# Designing a minibinder against ribonuclease VapC

The target is the ribonuclease VapC from Saprospirales, possibly one domain of the full protein.

Target sequence: MKRIVLDTNAYAALTKGEIAIKGVIENADQVILPVFVLAELLFGFKNGSQEQANTVLLDNFIQLPGVSVYHSTNETAQIYADLAFELKQIGKPTPSNDIWIAACAIETGSVIITYDRHFLNIAKARIWQELR

Its site is mostly helical. Hydrophobic residues such as Leu14, Ile25, Leu57 and Phe61 lie alongside charged Lys22 and Glu26, with Asp29 and Pro65 in neighbouring loops. The minibinder has 88 residues and faces the site with helix 2, helix 3 and the loop between them.

Starting binder sequence: SEDFERLLETFEEVAEEMQEFKKTDATREELEDFVAYLAEKIGENAKTAPYSPELAAAYIKAFFIILDLRSDPDAADEFAAYVERLKQ

Computed backbone of the complex, before any changes:
Amino acid sequence: MKRIVLDTNAYAALTKGEIAIKGVIENADQVILPVFVLAELLFGFKNGSQEQANTVLLDNFIQLPGVSVYHSTNETAQIYADLAFELKQIGKPTPSNDIWIAACAIETGSVIITYDRHFLNIAKARIWQELR
Amino acid sequence: SEDFERLLETFEEVAEEMQEFKKTDATREELEDFVAYLAEKIGENAKTAPYSPELAAAYIKAFFIILDLRSDPDAADEFAAYVERLKQ
């Protein structure tokens, strides 16, 4: 069973019609949007000219069967702390939201769908093959 | 099934609305609002549907074609063709 976690830039690519993103979503059994990605998207919509339309689109994407928001748990926080410590130990500063997204993906056993190469520094994370 | 028939009814309505919209000289704002409206229409139907792989795939595909309307007016024809394929 394939579970995927969408990063913010993966959702953005979907809304631009990128075929690779459509394909990975269509082939997944579960598509997970971490709440941290939702926050980044909503903030980005406030900075743009089409906030209401983009919010409706995201809302209805989340409501599709097999798509959900992952709100995180105490276990997510434990995984975050381990990842943040490991990244600090190897001298690879990583934005905190990327660490949260990776923690959600590890907790849910999901592949991270992203264009952000920061995720390649996280040895425990499974990353979309197209990024490599 | 009854859920699949409900899906087809909604998708046929969407296909008709997309064809009528195609005939208009819509502004960018009107197009974005129309796309959001269509997404909401299928989302309301999808929300009450029981999960099945076949229903999920259909709703996801419909959502993608609706998004494509933002950049490709031929998405209206693609949606209509997709609905016809589902009927077989």

All structures and binding outcomes here are computed predictions, with no measurements behind them. Each variant makes two changes to the template, the best design so far, and is ranked against it.

## Tyr51→Asn and Ala56→Val

This variant ranks far lower than the starting design. Binder Tyr51, in the loop, and Ala56, in helix 3, both rest on target Pro65. The new asparagine instead hydrogen-bonds to the backbone of target Gly66, while the valine touches both Pro65 and Gly66. The binder also moves, and helix 2 loses contact with target Gln50, Ala53 and Val56, which may outweigh the local gains.

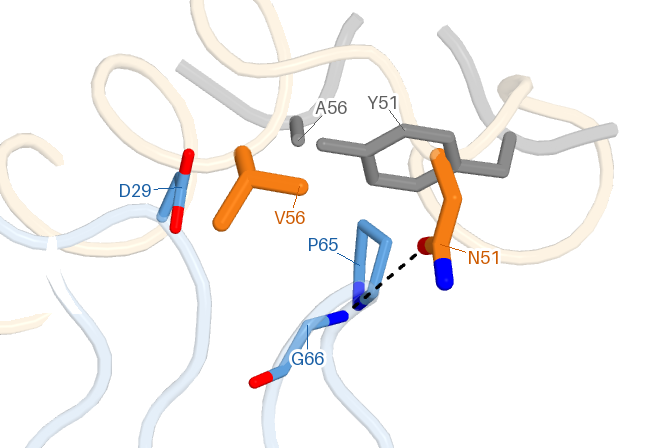
Ala56→Val and Tyr51→Asn near target Asp29, Pro65 and Gly66, with old side chains gray, new ones orange and target residues blue. Dashes in these pictures mark polar contacts in a single prediction; the discussion ignores those that don't recur across predictions.

## Ala36→Gly and Arg70→Leu

The pair ranks lower. In helix 2, binder Ala36 fits against target Ala53 and Val56, whereas glycine only grazes the surface. Removing the methyl group probably costs both packing and helix stability. In helix 3, neither Arg70 nor its leucine replacement makes much contact.

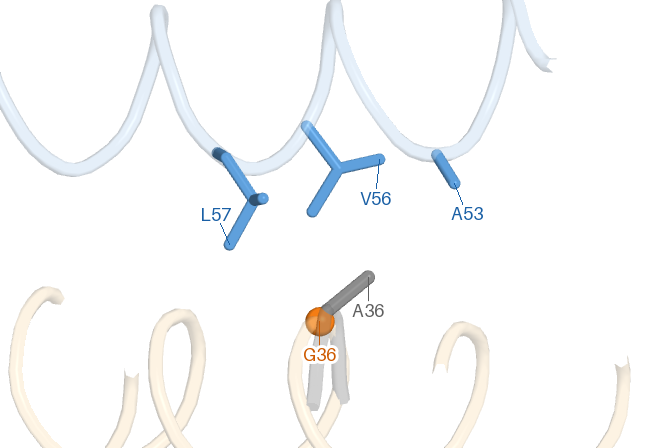
Ala36→Gly with target Ala53, Val56 and Leu57.

## Val35→Trp and Lys61→Arg

These changes rank far below the template. Tryptophan in helix 2 presses on target Leu57, which valine only brushes, and arginine in helix 3 keeps lysine's salt bridge to target Glu26. However, binder Ala36 loses target Val56 and binder Ile60 loses target Leu64. The bulky ring may be keeping its neighbours from settling.

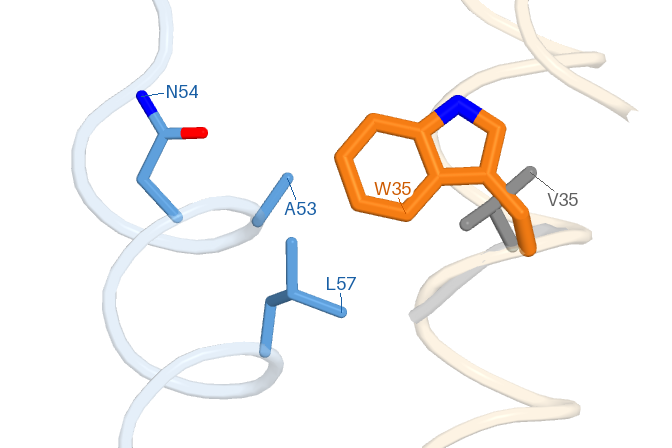
Val35→Trp with target Ala53, Asn54 and Leu57.

## Asp33→Trp and Gly43→Gln

The ranking stays about level, so the template is kept. Both positions are in helix 2 and start with little contact. Tryptophan finds no lasting partner, but glutamine hydrogen-bonds to target Asn60 and lies against Gln63 and Leu64. As the binder repositions, its Tyr51 gains a hydrogen bond while its Ala36 and Ile60 lose packing, so gains and losses may cancel.

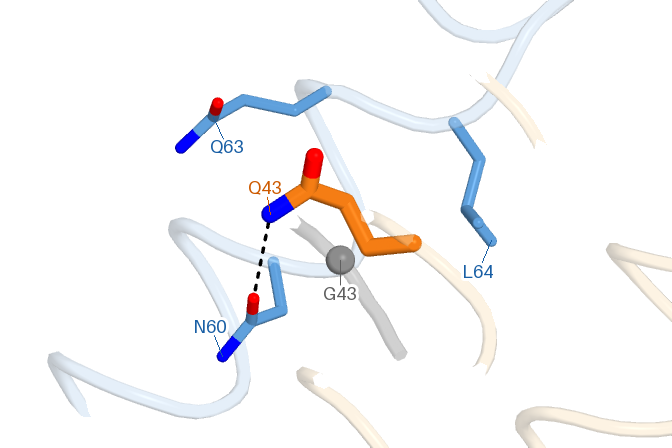
Gly43→Gln with target Asn60, Gln63 and Leu64.

## Tyr51→His and Phe64→Met

This variant ranks about the same and is not carried forward. Histidine gives up tyrosine's contact with target Pro65. In helix 3, methionine covers the same patch as phenylalanine: target Leu14, Lys22, Ile25 and Glu26. That suggests the patch accepts a nonpolar side chain without an aromatic ring.

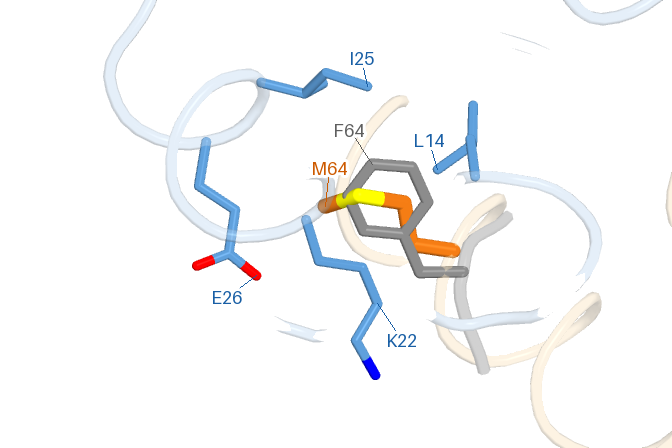
Phe64→Met with target Leu14, Lys22, Ile25 and Glu26.

## Glu32→Met and Ile60→Met

This pair ranks higher and becomes the template. In helix 2, Met32 keeps glutamate's contact with target Gln50 and adds Ala53. In helix 3, Met60 extends beyond isoleucine's partner, target Leu64, to reach Ile25 and Phe61. Binder Arg70 also settles against target Thr15. Methionine's long, flexible, nonpolar chain plausibly suits both spots, though their contributions cannot be separated.

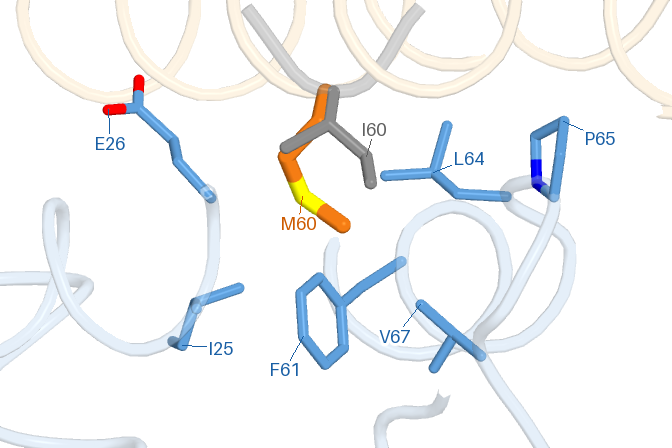
Ile60→Met with target Ile25, Glu26, Phe61, Leu64, Pro65 and Val67.

## Ala36→Met and Tyr59→Asp

The result ranks far lower. Met36 adds target Leu57 to alanine's contacts, but binder Met32 and Arg70 lose their packing. In helix 3, aspartate scarcely reaches target Pro65, where tyrosine had rested. A short, charged side chain is a poor partner for proline's nonpolar ring, and crowding at position 36 may add to the cost.

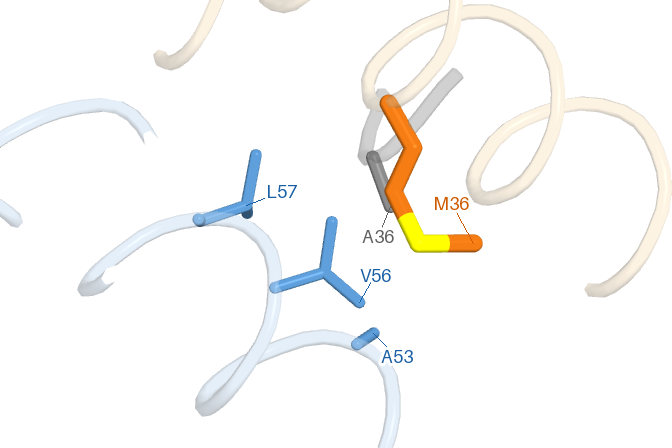
Ala36→Met with target Ala53, Val56 and Leu57.

## Phe63→Trp and Phe64→Gln

Together these rank lower. In helix 3, binder Phe63 sits against target Asn60, Phe61 and Leu64. Tryptophan lets go of Asn60, reaches target Tyr11 and Leu14, and hydrogen-bonds to the backbone of Leu57. Next door, glutamine retains target Leu14 and Lys22 but loses Ile25 and Glu26. A polar amide on this partly hydrophobic patch may cost more than the larger ring gains.

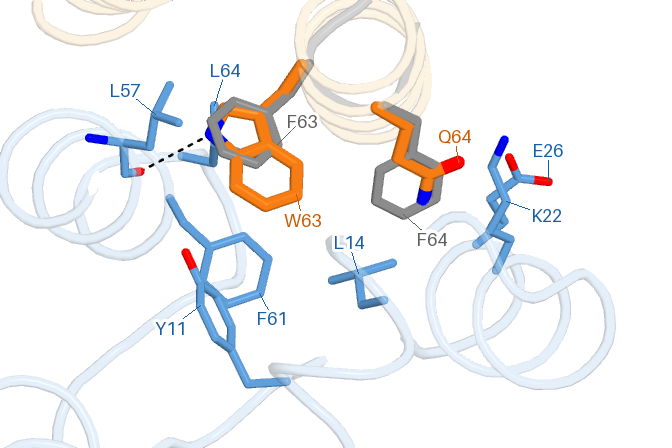
Phe63→Trp and Phe64→Gln with target Tyr11, Leu14, Lys22, Glu26, Leu57, Phe61 and Leu64.

## Ala39→Glu and Arg70→His

The variant ranks far lower, and its position on the target cannot be predicted reliably. In the template, Ala39 of helix 2 lies just short of target Leu57 and Asn60, while binder Arg70 touches target Thr15 and hydrogen-bonds to its backbone. Glutamate may force a charge into a tight space, and histidine may be too short for that bond, but there are no dependable new contacts to check.

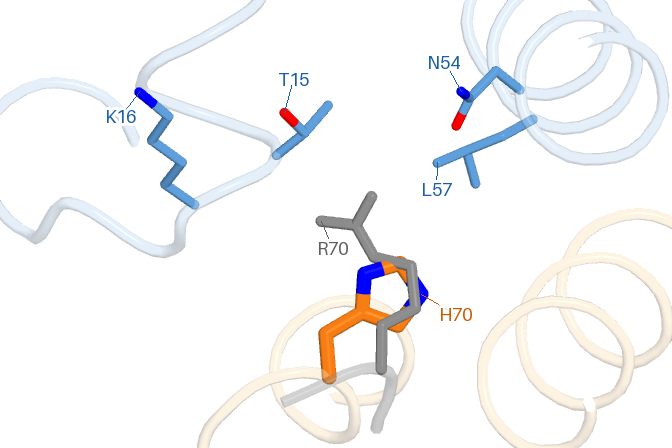
Arg70→His with target Thr15, Lys16, Asn54 and Leu57.

## Lys47→Leu and Phe63→Ile

This combination ranks far lower, with no trustworthy model of the complex. It removes the contact between Lys47, in helix 2, and target Gln63, along with the ring that sits against target Asn60, Phe61 and Leu64. Isoleucine is hydrophobic too, but may be too short and branched to fill that space.

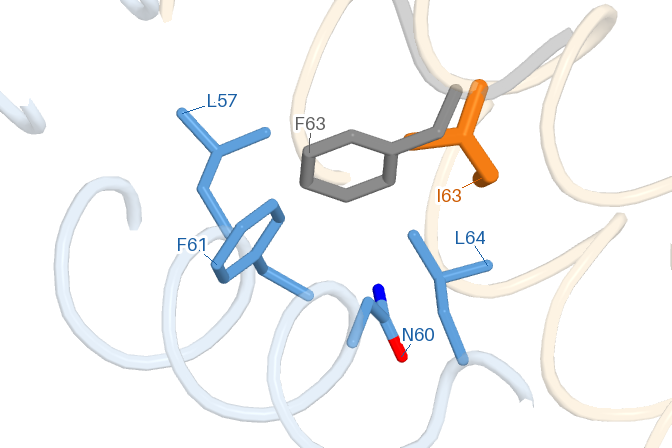
Phe63→Ile with target Leu57, Asn60, Phe61 and Leu64.

## Val35→Lys and Ala36→Met

These neighbouring changes rank lower. Binder Val35 leans on target Leu57 in the current template, and lysine largely gives up that nonpolar contact. Met36 keeps target Ala53 and Val56 and adds Gln52, but binder Arg70 loses its hold on target Thr15. Both variants with Met36 lose that contact, hinting that extra bulk here disturbs the fit elsewhere.

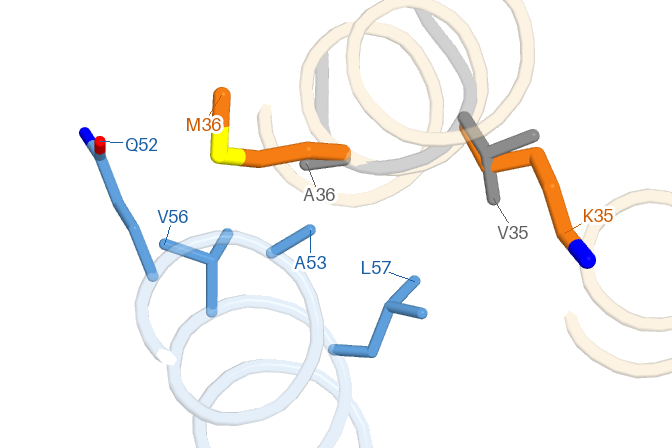
Ala36→Met and Val35→Lys with target Gln52, Ala53, Val56 and Leu57.

## Asn45→Ser and Ala56→Arg

The variant ranks higher, and both changes enter the template. Position 45, in helix 2, stays clear of the target with either residue. Arg56 keeps alanine's contact with target Pro65 and adds hydrogen bonds to the backbone of target Ile25, Glu26 and Ala28. Carbonyl oxygens exposed at a helix end are good acceptors for arginine, making it the likelier source of the gain, although binder Met60 slips off target Phe61.

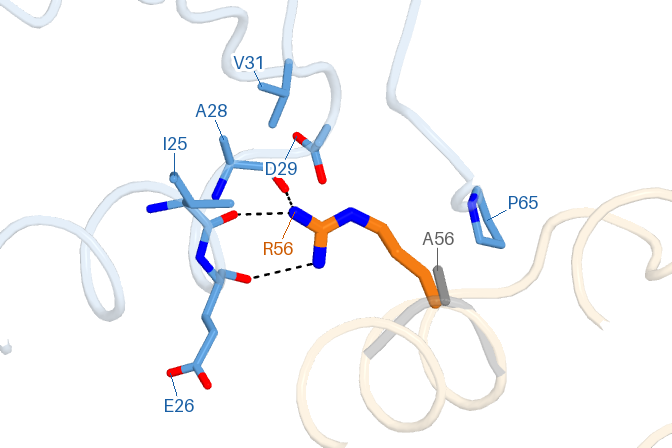
Ala56→Arg with target Ile25, Glu26, Ala28, Asp29, Val31 and Pro65.

## Arg56→Leu and Tyr59→Glu

This pair ranks far lower, leaving the binder's placement uncertain. Leucine's side chain cannot donate arginine's hydrogen bonds to the target backbone, and glutamate puts a charge where tyrosine covers target Pro65. Weakening these adjacent anchors together could explain the drop, which echoes the earlier variant with an acid at position 59.

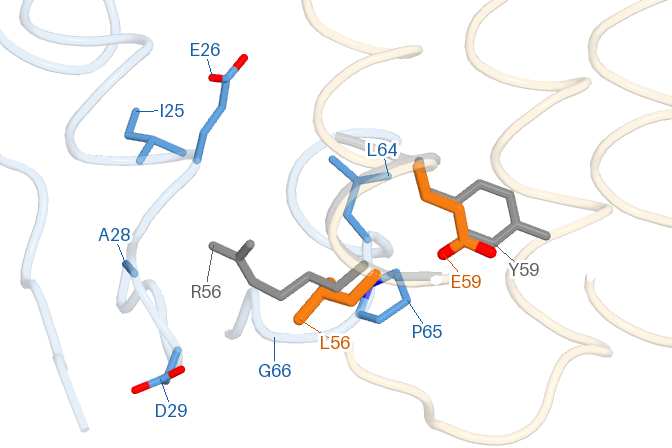
Arg56→Leu and Tyr59→Glu with target Ile25, Glu26, Ala28, Asp29, Leu64, Pro65 and Gly66.

## Gly43→Arg and Ala46→Glu

The ranking falls far below the template's. Arg43 reaches target Asn60 and Gln63, which glycine only skims, and hydrogen-bonds to Gln63. Further along helix 2, Ala46 touches target Leu64, whereas glutamate meets Pro65 instead. A carboxylate beside these nonpolar residues may be costly, though the contacts alone do not explain so large a fall.

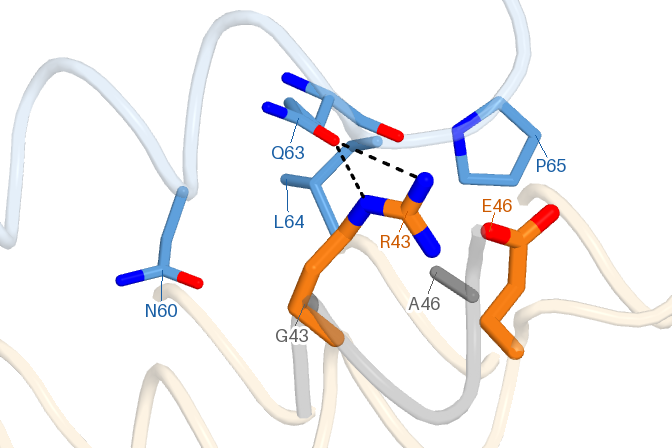
Gly43→Arg and Ala46→Glu with target Asn60, Gln63, Leu64 and Pro65.

## Glu40→Arg and Ala46→Ser

This variant ranks far lower. At position 40 in helix 2, both side chains only brush target Val56 and Asn60. Serine trades alanine's contact with target Leu64 for Pro65, while binder Tyr51 loses target Pro65 and binder Leu67 loses target Leu14. Both polar replacements for Ala46 accompany large drops, suggesting a preference for a nonpolar residue, though neither is tested alone.

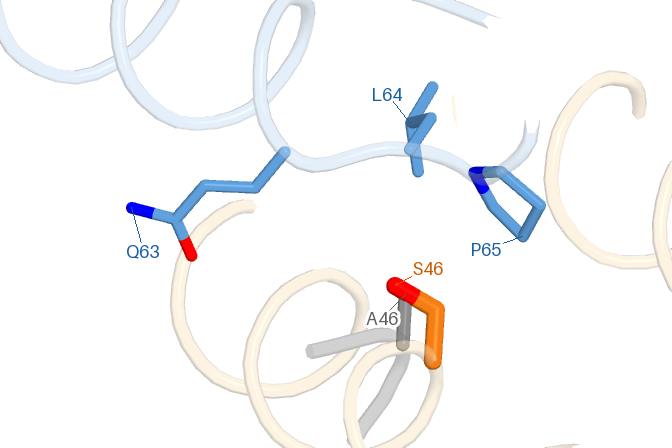
Ala46→Ser with target Gln63, Leu64 and Pro65.

## Phe64→Ile and Ser71→Leu

These changes rank higher and are adopted into the template. Isoleucine keeps target Leu14, Lys22 and Glu26 but no longer reaches Ile25. Later in helix 3, leucine meets target Lys16, probably along its hydrocarbon stem, where serine had no lasting contact. Binder Glu40, Ala46 and Tyr51 gain packing, while Arg56 loses its bond to target Ile25. The benefit may come from either change or from the slightly different overall fit.

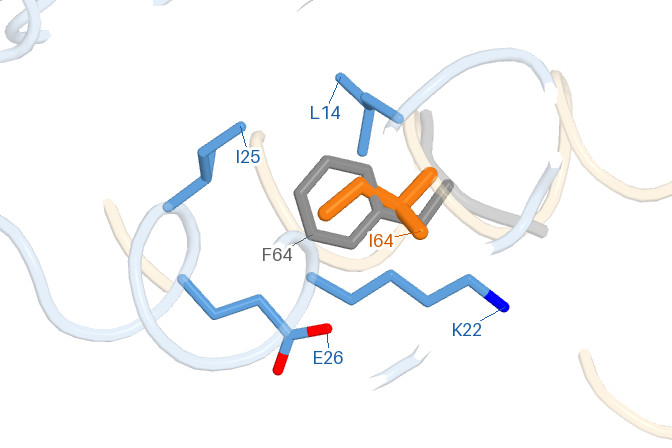
Phe64→Ile with target Leu14, Lys22, Ile25 and Glu26.

## Lys47→Ala and Arg56→Ile

The pair ranks lower. Alanine loses lysine's contact with target Gln63. Isoleucine still touches target Pro65, but gives up arginine's backbone hydrogen bonds to Glu26 and Ala28 and its contact with Asp29. Binder Tyr51 also loses its bond to target Asp29. As with valine and leucine, a purely nonpolar side chain at position 56 seems to leave the nearby backbone unserved.

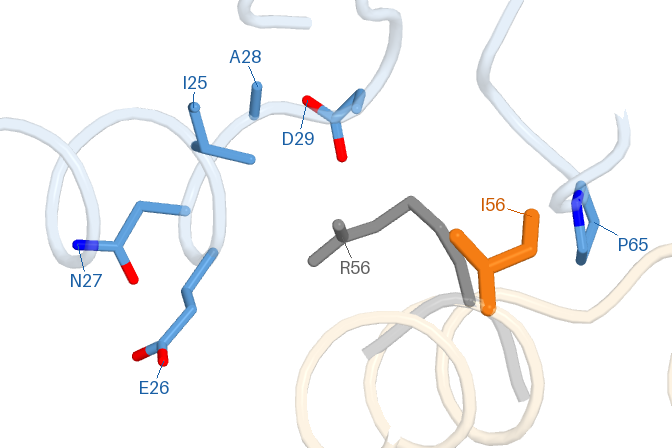
Arg56→Ile with target Ile25, Glu26, Asn27, Ala28, Asp29 and Pro65.

## Glu40→Asn and Leu71→Thr

This variant ranks lower than the template. Binder Glu40 lies against target Val56, but the shorter asparagine only grazes Asn60. Threonine loses leucine's contact with target Lys16. Both changes shorten a side chain at the rim of the interface, so lost reach is a plausible explanation.

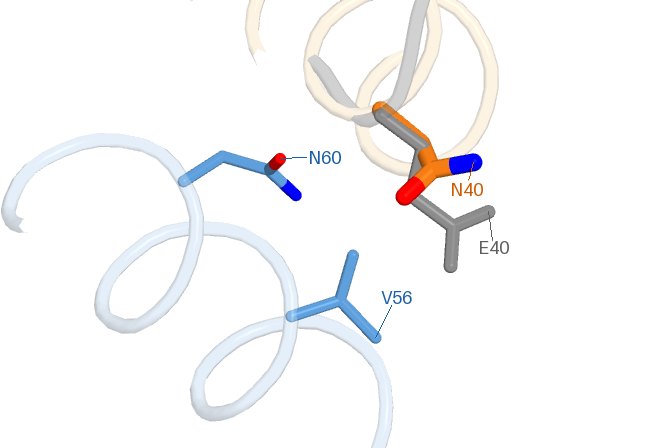
Glu40→Asn with target Val56 and Asn60.

## The final design

The best design carries Glu32→Met, Asn45→Ser, Ala56→Arg, Ile60→Met, Phe64→Ile and Ser71→Leu. It ranks far higher than the start, and its interface is predicted with confidence.

Final binder sequence: SEDFERLLETFEEVAEEMQEFKKTDATREELMDFVAYLAEKIGESAKTAPYSPELRAAYMKAFIIILDLRLDPDAADEFAAYVERLKQ

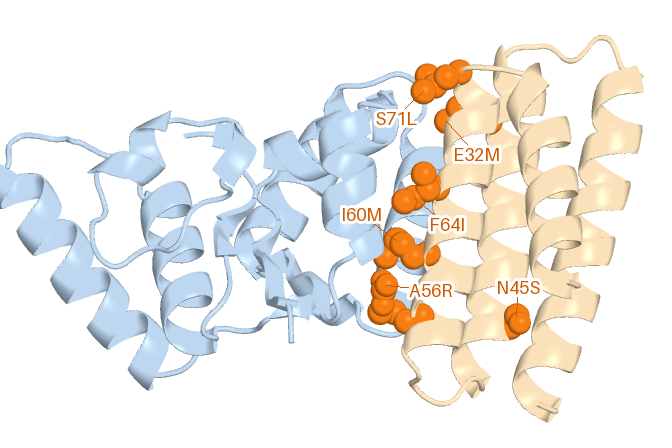
The whole final complex, with the target pale blue, the binder pale orange and side chains that differ from the start as orange spheres.

## What this target wants from a binder

Because the changes come in pairs, preferences at single positions are inferences. Along helix 3, the predictions favor a nonpolar face: Met60 reaching target Ile25, Phe61 and Leu64, aromatic Phe63 beside it, and Ile64 and Leu67 over target Leu14. Methionine also appears acceptable at position 64, and Leu71 extends the face to target Lys16.

Around that face, they favor long hydrogen-bond donors, with Arg56 reaching the backbone of target Glu26 and Ala28, and Arg70 that of Thr15. Binder Lys61 and Asp68 keep salt bridges to target Glu26 and Lys22. Binder Tyr51, Tyr59 and Ala46 surround target Pro65, although histidine seems tolerated at position 51.

On helix 2, the predictions favor compact, nonpolar Val35 and Ala36 against target Leu57, Ala53 and Val56, with longer Met32, Glu40 and Lys47 at the edges.

They disfavor acids at binder positions 39 and 59, polar residues at 46 and 64, purely nonpolar replacements at 56, loss of the ring at 63, tryptophan or lysine at 35, and either glycine or added bulk at 36. A new contact appears to help only when the rest of the interface stays well seated.